The target is Immunity protein 30, from Pseudomonadota.

Target sequence: MNRIDLINQLAAISQSDDIIELTAALIDSLSSSSPGVEMLDPILRFMESHPDWDFGLPGPLVHFVEKFYRRGYEEELLKSVQRRPTAHTAWMLNRIINGEKDAITKAKLIGVMQNASQNPSIDSATLERINHFLSLHQQ

Starting nanobody (the binder), numbered sequentially along the chain: QVQLVESGGGLVQAEGSLRLSCLVSGDTSLVILMGWYRQAPGKQREFVARITGTGKISYADSVRGRFTISKDNSKKTLYLQMGSLQPEDTAVYYCRLFALANYWGQGTQVTVSS

Predicted starting complex, target first:
Amino acid sequence: MNRIDLINQLAAISQSDDIIELTAALIDSLSSSSPGVEMLDPILRFMESHPDWDFGLPGPLVHFVEKFYRRGYEEELLKSVQRRPTAHTAWMLNRIINGEKDAITKAKLIGVMQNASQNPSIDSATLERINHFLSLHQQ
Amino acid sequence: QVQLVESGGGLVQAEGSLRLSCLVSGDTSLVILMGWYRQAPGKQREFVARITGTGKISYADSVRGRFTISKDNSKKTLYLQMGSLQPEDTAVYYCRLFALANYWGQGTQVTVSS
């Protein structure tokens, strides 16, 4: 499976479908082809374009992307949040912040979340979630 | 280009059986799943059964234990064996293939009389 095939398969999912089961089947297929980090961007962009869809808690897409922790995942997630945050990607960033032990890096990641709250495309549900996470990180 | 043609529908008495077939033509590379869905008059289309490209099978709770999905790759055919049919199973049954795009057949009518 190449990057273009993944983009087309994701685009064929509709809101009326069982999103979690279809994305699970898609991720099963993708995982069987030994995918590299280049597959994260299309998945993150798909989530960005559907901020009101429920991809699970955390769900197949998030689980797959997070397998690349310390192998390029963090960089791709930050790019996604900066383009357009969603409730799922803000939650994923919050998980990285919660696990970060370096105070300087943690402060930078919190700054990314603060900037995301000012994104002109942000929806109200995502903003509410970001404000909740930011309140948890206050001194 | 992919085309799906369902067959095997018809009228059957309650507790009866039917076998639906879905013939697939065209390019079937990168299949993510194949499945059966149904739509009763005035209702939304609902999931019945699916088989993934990796072979994982799933059923709706309402049909589990009564229906069996299978495929024959050499004949490019998806099957739905329906047993213990009830009037509530009356619907148009649609074949679905999800690959590089989402494909649907035109449907086959199943009518279960009491």

All structures and binding outcomes here are computed, not measured.

## Round 1

What happens when L33V, T52I and F98W are combined? The binder's Leu33 (CDR1) grazes target Leu22 and Ala25, Thr52 (CDR2) grazes Ala25, and Phe98 (CDR3) rests against Ala12, Ile13 and Leu22.

Result: The variant ranks lower than the starting design, which remains the template for further mutations. No reliable pose emerges. Tryptophan may crowd the hydrophobic patch, but its effect is not isolated.

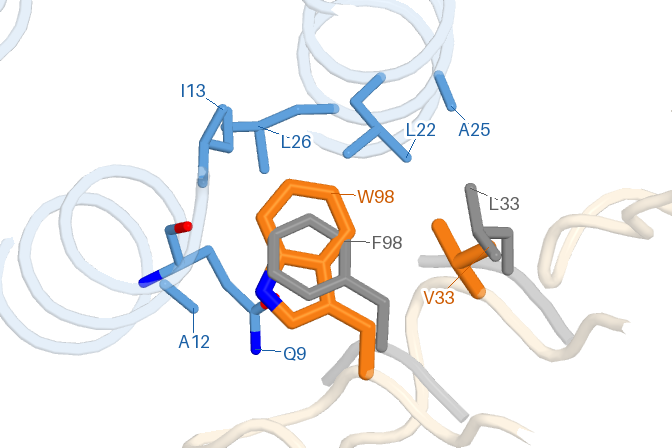
F98W and L33V near target Ala12, Ile13, Leu22 and Ala25, with old side chains gray, new ones orange and target residues blue. Here and below, any dashes link polar atoms that lie close in one sampled model; only those that persist from model to model count as bonds in the text.

## Round 2

How do L30I, T54A and F98L fare? Besides Phe98, they replace the binder's Leu30 (CDR1), which lies against target Asp5 and hydrogen-bonds through its backbone to Gln9, and Thr54 (CDR2), which contacts target Asp28.

Result: Predicted binding is reduced, and the pose is uncertain. Smaller side chains at 54 and 98 may cover the target less well.

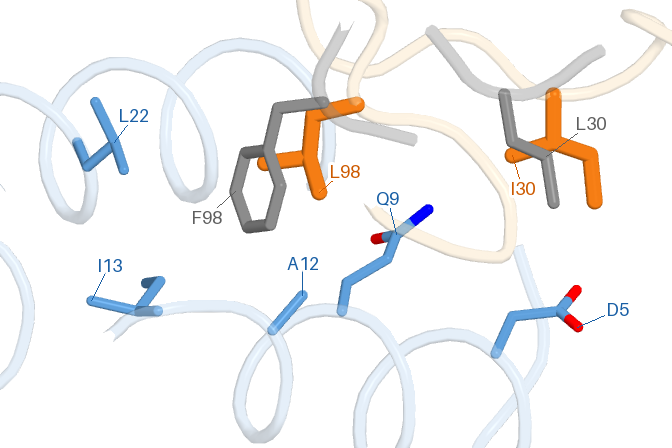
F98L and L30I beside target Asp5, Gln9, Ala12, Ile13 and Leu22.

## Round 3

What does A99V do in CDR3, where the binder's alanine only brushes target Gln9?

Result: It is predicted to impair binding. With no dependable pose, contacts offer no explanation, though a branched side chain might disturb the loop.

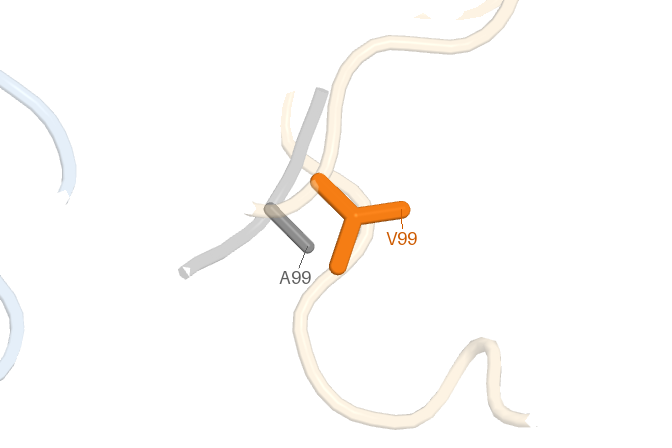
A99V, with no target residue close enough to draw.

## Round 4

What follows from L30D, F98H and L100Q? The binder's Leu30 and Leu100 (CDR3) both rest on target Asp5, while Phe98 covers the hydrophobic patch.

Result: The model finds this variant less likely to bind and cannot place it reliably. All three replacements are more polar, and Asp30 could be repelled by target Asp5.

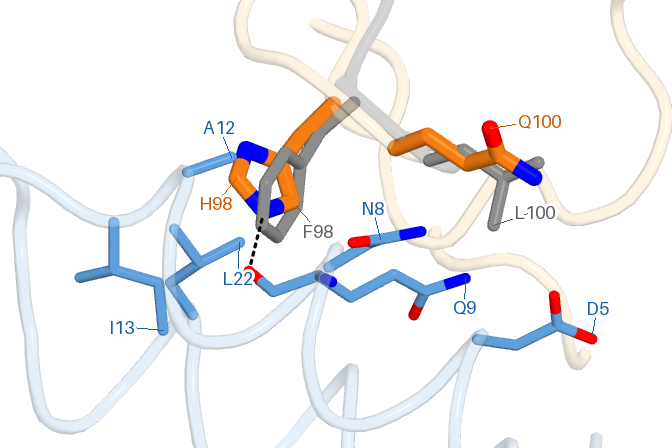
F98H and L100Q near target Asp5, Asn8, Gln9, Ala12, Ile13 and Leu22.

## Round 5

How does the binder respond to L30P, T52G and F98G? These residues meet target Asp5 and Gln9, Ala25, and the hydrophobic patch, respectively.

Result: This is a predicted loss, with no settled pose. Glycine removes side-chain packing and proline restricts the backbone, so either could contribute.

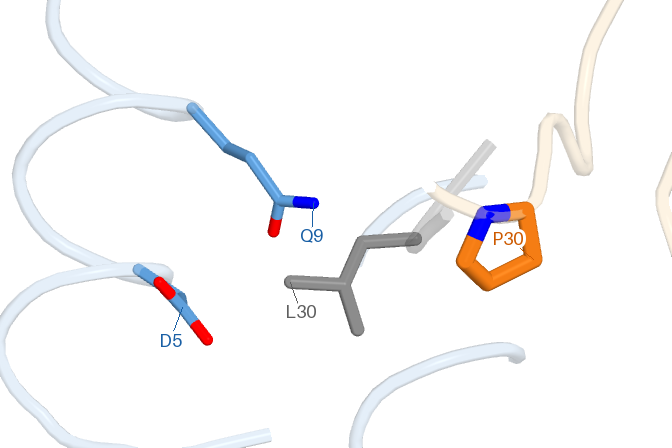
L30P overlaid on the template's pose, beside target Asp5 and Gln9.

## Round 6

What about L100I alone, at the binder leucine that lies against target Asp5?

Result: Predicted binding is essentially unchanged, and the template stays. The pose is uncertain, but isoleucine's similar size and hydrophobicity may explain the tie.

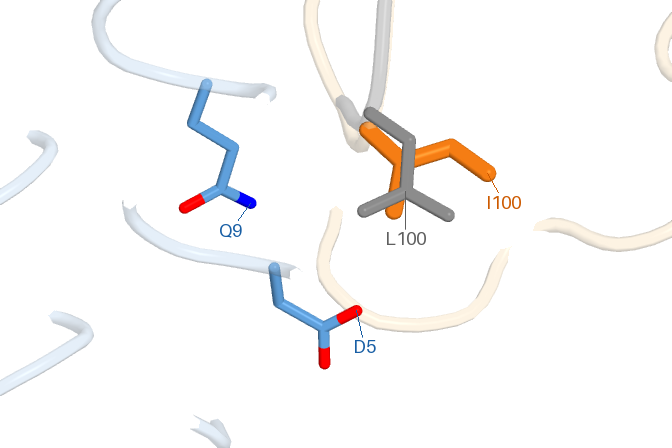
L100I near target Asp5 and Gln9.

## Round 7

What is the effect of R96G? The binder's Arg96 (CDR3) forms a salt bridge with target Asp17 and leans on Leu22.

Result: The variant ranks lower and lacks a trustworthy pose. Glycine supplies neither the charge nor the long side chain, which probably accounts for the drop.

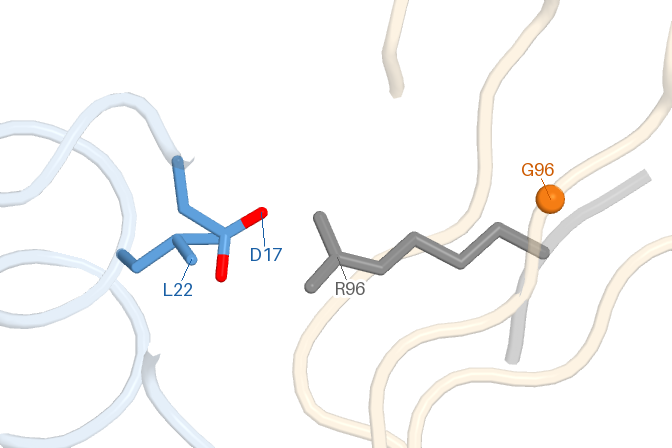
R96G near target Asp17 and Leu22.

## Round 8

Where do T52A, S58N and F98W lead? The binder's Thr52 skims target Ala25, Ser58 (CDR2) has no consistent contact, and Phe98 sits on Ala12, Ile13 and Leu22.

Result: Binding is predicted to be impaired, with no clear pose. Tryptophan at 98 is again a suspect, but position 52 also changes in both rounds that test it.

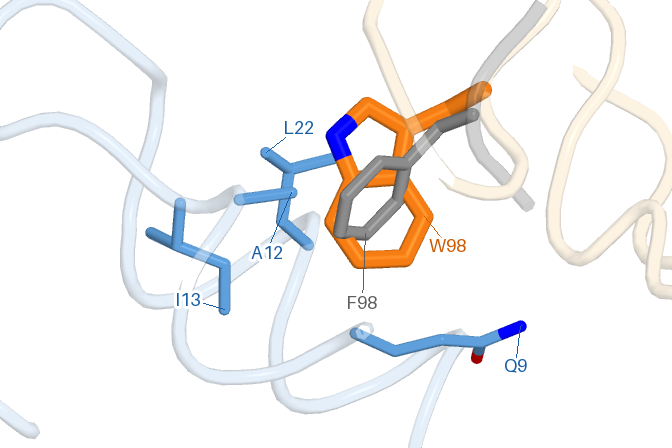
F98W beside target Gln9, Ala12, Ile13 and Leu22.

## Round 9

How does R96N compare with the binder's arginine, which pairs with target Asp17 and touches Leu22?

Result: Predicted binding is reduced, and the placement is unresolved. Asparagine is polar but short and neutral. Together with the glycine result, this suggests the position needs positive charge, reach or both.

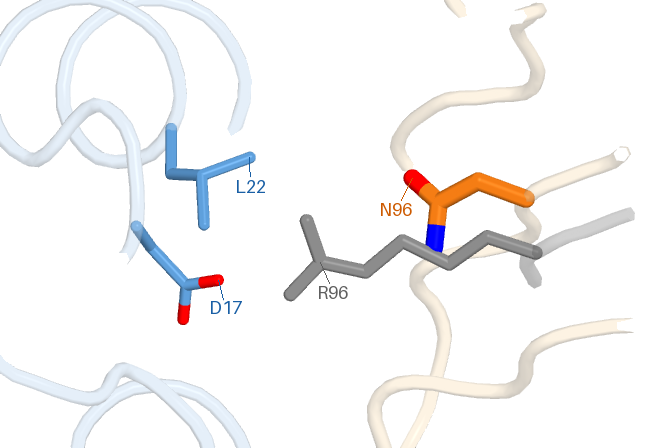
R96N near target Asp17 and Leu22.

## Round 10

What does N102Y bring to CDR3, where the binder's asparagine lightly touches target Ala12?

Result: It brings a predicted loss. No firm pose shows why, though the ring may be too bulky for this edge of the interface.

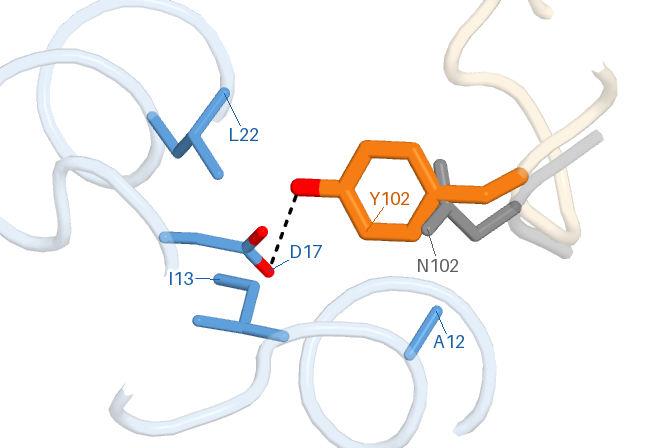
N102Y near target Ala12, Ile13, Asp17 and Leu22.

## Round 11

And N102D, at the same binder asparagine next to target Ala12?

Result: The variant ranks higher and becomes the template. Asp102 only grazes target Ser16, while the binder's Arg96 switches its salt bridge from target Asp17 to Asp18. So light a contact hardly explains the gain. The new charge may act indirectly, by helping to position Arg96.

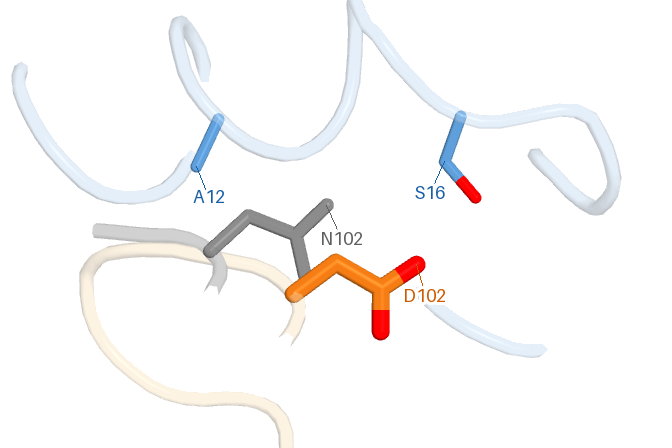
N102D beside target Ala12 and Ser16.

## Round 12

What comes of L30W, L33Y and D102N? In the template, Leu30 meets target Asp5 and Gln9, Leu33 rests on Glu21 and Ala25, and Asp102 brushes Ser16.

Result: The variant is far less likely to bind, by the model, and has no reliable pose. Undoing N102D probably costs something, and the large CDR1 rings may add crowding.

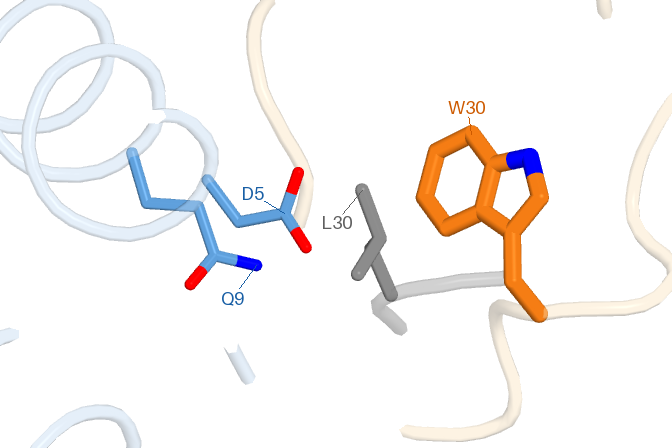
L30W overlaid on the template's pose, beside target Asp5 and Gln9.

## Round 13

How do L30V, R50S and K56Y play out? The binder's Leu30 contacts target Asp5 and Gln9. In CDR2, Arg50 forms a salt bridge with target Glu21, as Lys56 does with Asp28.

Result: Predicted binding is about the same, so the template is kept. The pose shifts: Val30 grazes target Ser29, Ser50 has no stable contact, and Tyr56 lies against Glu21.

Elsewhere, the binder's Ile32 gains target Ser29, Leu33 packs against Leu22, and Tyr37 hydrogen-bonds to Asp17. The binder's Thr54, Arg96 and Phe98 lose target Asp28, Asp18 and Ala12, respectively. The new contacts may offset those lost.

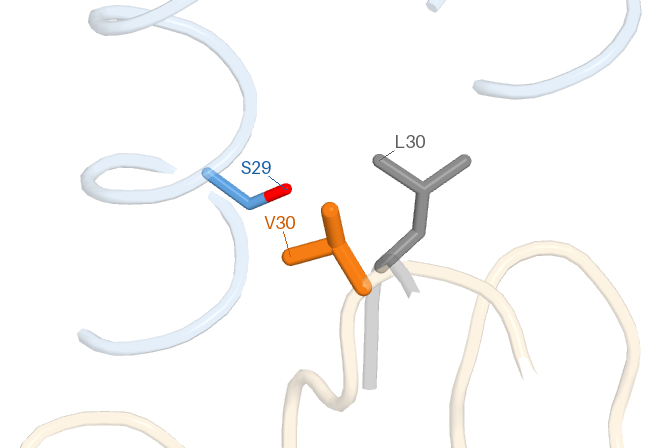
L30V near target Ser29, with the template overlaid on the variant's pose.

## Round 14

What do G53A, L100F and A101G do together? The binder's Gly53 (CDR2) has no lasting contact, Leu100 now rests on target Asn8, and Ala101 (CDR3) skims Ala12.

Result: Predicted binding is greatly improved, and all three mutations enter the template. Phe100 spreads across target Asp5, Asn8 and Gln9, Ala53 brushes Ser29, and Gly101 still skims Ala12. A flat ring covering more of the helix is a plausible reason, but alanine could steady CDR2 and glycine could let CDR3 adjust, so the credit cannot be assigned.

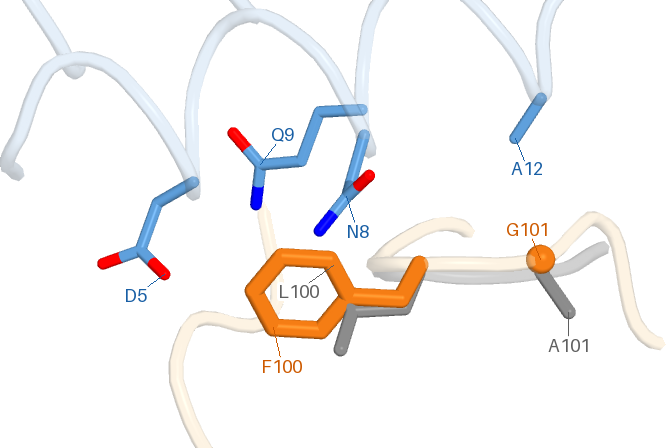
L100F and A101G beside target Asp5, Asn8, Gln9 and Ala12.

## Round 15

What happens with I32Y, A99S and F100Y? The binder's Ile32 (CDR1) nestles against target Gln9, Ala25 and Leu26, Ala99 grazes Gln9, and Phe100 covers Asp5, Asn8 and Gln9.

Result: The predicted loss is large, and the pose is uncertain. Tyrosine may not fit the space at 32, and each mutation adds a hydroxyl that could be costly to bury.

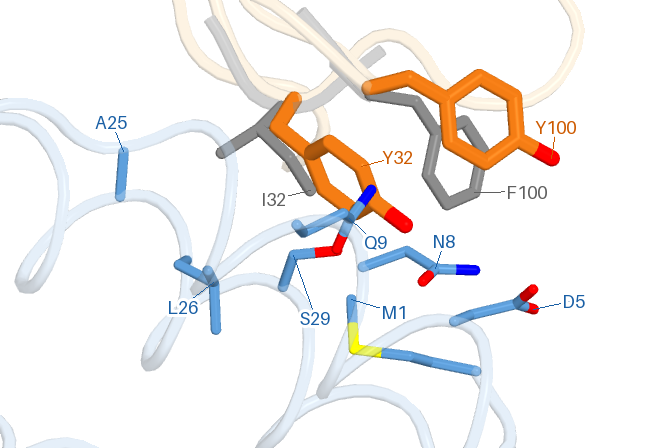
I32Y and F100Y overlaid on the template's pose, near target Asp5, Asn8, Gln9, Ala25 and Leu26.

## Round 16

How do L30F, T52D and F100V compare with the template? Its Leu30 meets target Asp5 and Gln9, Thr52 brushes Ala25 and Asp28, and Phe100 spans Asp5, Asn8 and Gln9.

Result: The variant ranks much lower, without a dependable pose. Valine offers less surface than phenylalanine, Asp52 may repel target Asp28, and Phe30 may crowd its site. These effects cannot be separated.

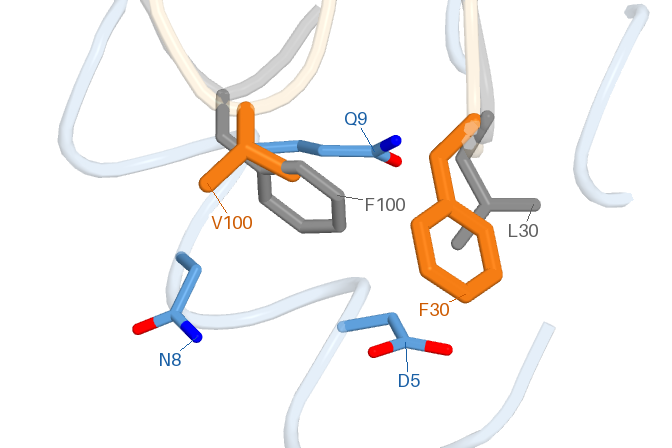
F100V and L30F near target Asp5, Asn8 and Gln9.

## What the target wants

The best design comes from round 14 and carries G53A, L100F, A101G and N102D. It ranks far higher than the start, and its predicted interface is moderately confident.

Final sequence: QVQLVESGGGLVQAEGSLRLSCLVSGDTSLVILMGWYRQAPGKQREFVARITATGKISYADSVRGRFTISKDNSKKTLYLQMGSLQPEDTAVYYCRLFAFGDYWGQGTQVTVSS

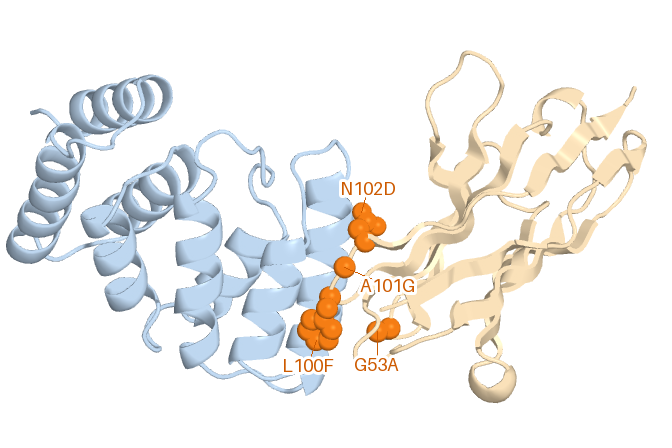
The final complex, with the target pale blue, the binder pale orange and side chains that differ from the start as orange spheres.

The predictions favor hydrophobic side chains over this largely helical site. The binder's Phe98 covers target Ala12, Ile13 and Leu22, while Phe100 covers Asp5, Asn8 and Gln9. In CDR1, Leu30 meets target Asp5 and Gln9, Ile32 meets Gln9, Ala25 and Leu26, and Leu33 meets Glu21 and Ala25.

Positive charges and hydrogen-bond donors suit the target's acidic residues. The binder's Arg96 pairs with target Asp18 and Glu21, and Arg50 and framework Tyr37 also engage Glu21. Binder Thr54 and Lys56 hold target Asp28. Arg50 and Lys56 appear negotiable, since a shifted pose without them ranks about the same. At the binder's position 102, the model prefers aspartate to asparagine or tyrosine.

Single mutations argue against short, neutral residues at binder position 96 and against valine at 99. The predictions also discourage replacing Phe98 or Phe100 and placing large rings at 30, 32 or 33, though that evidence comes only from combined mutations.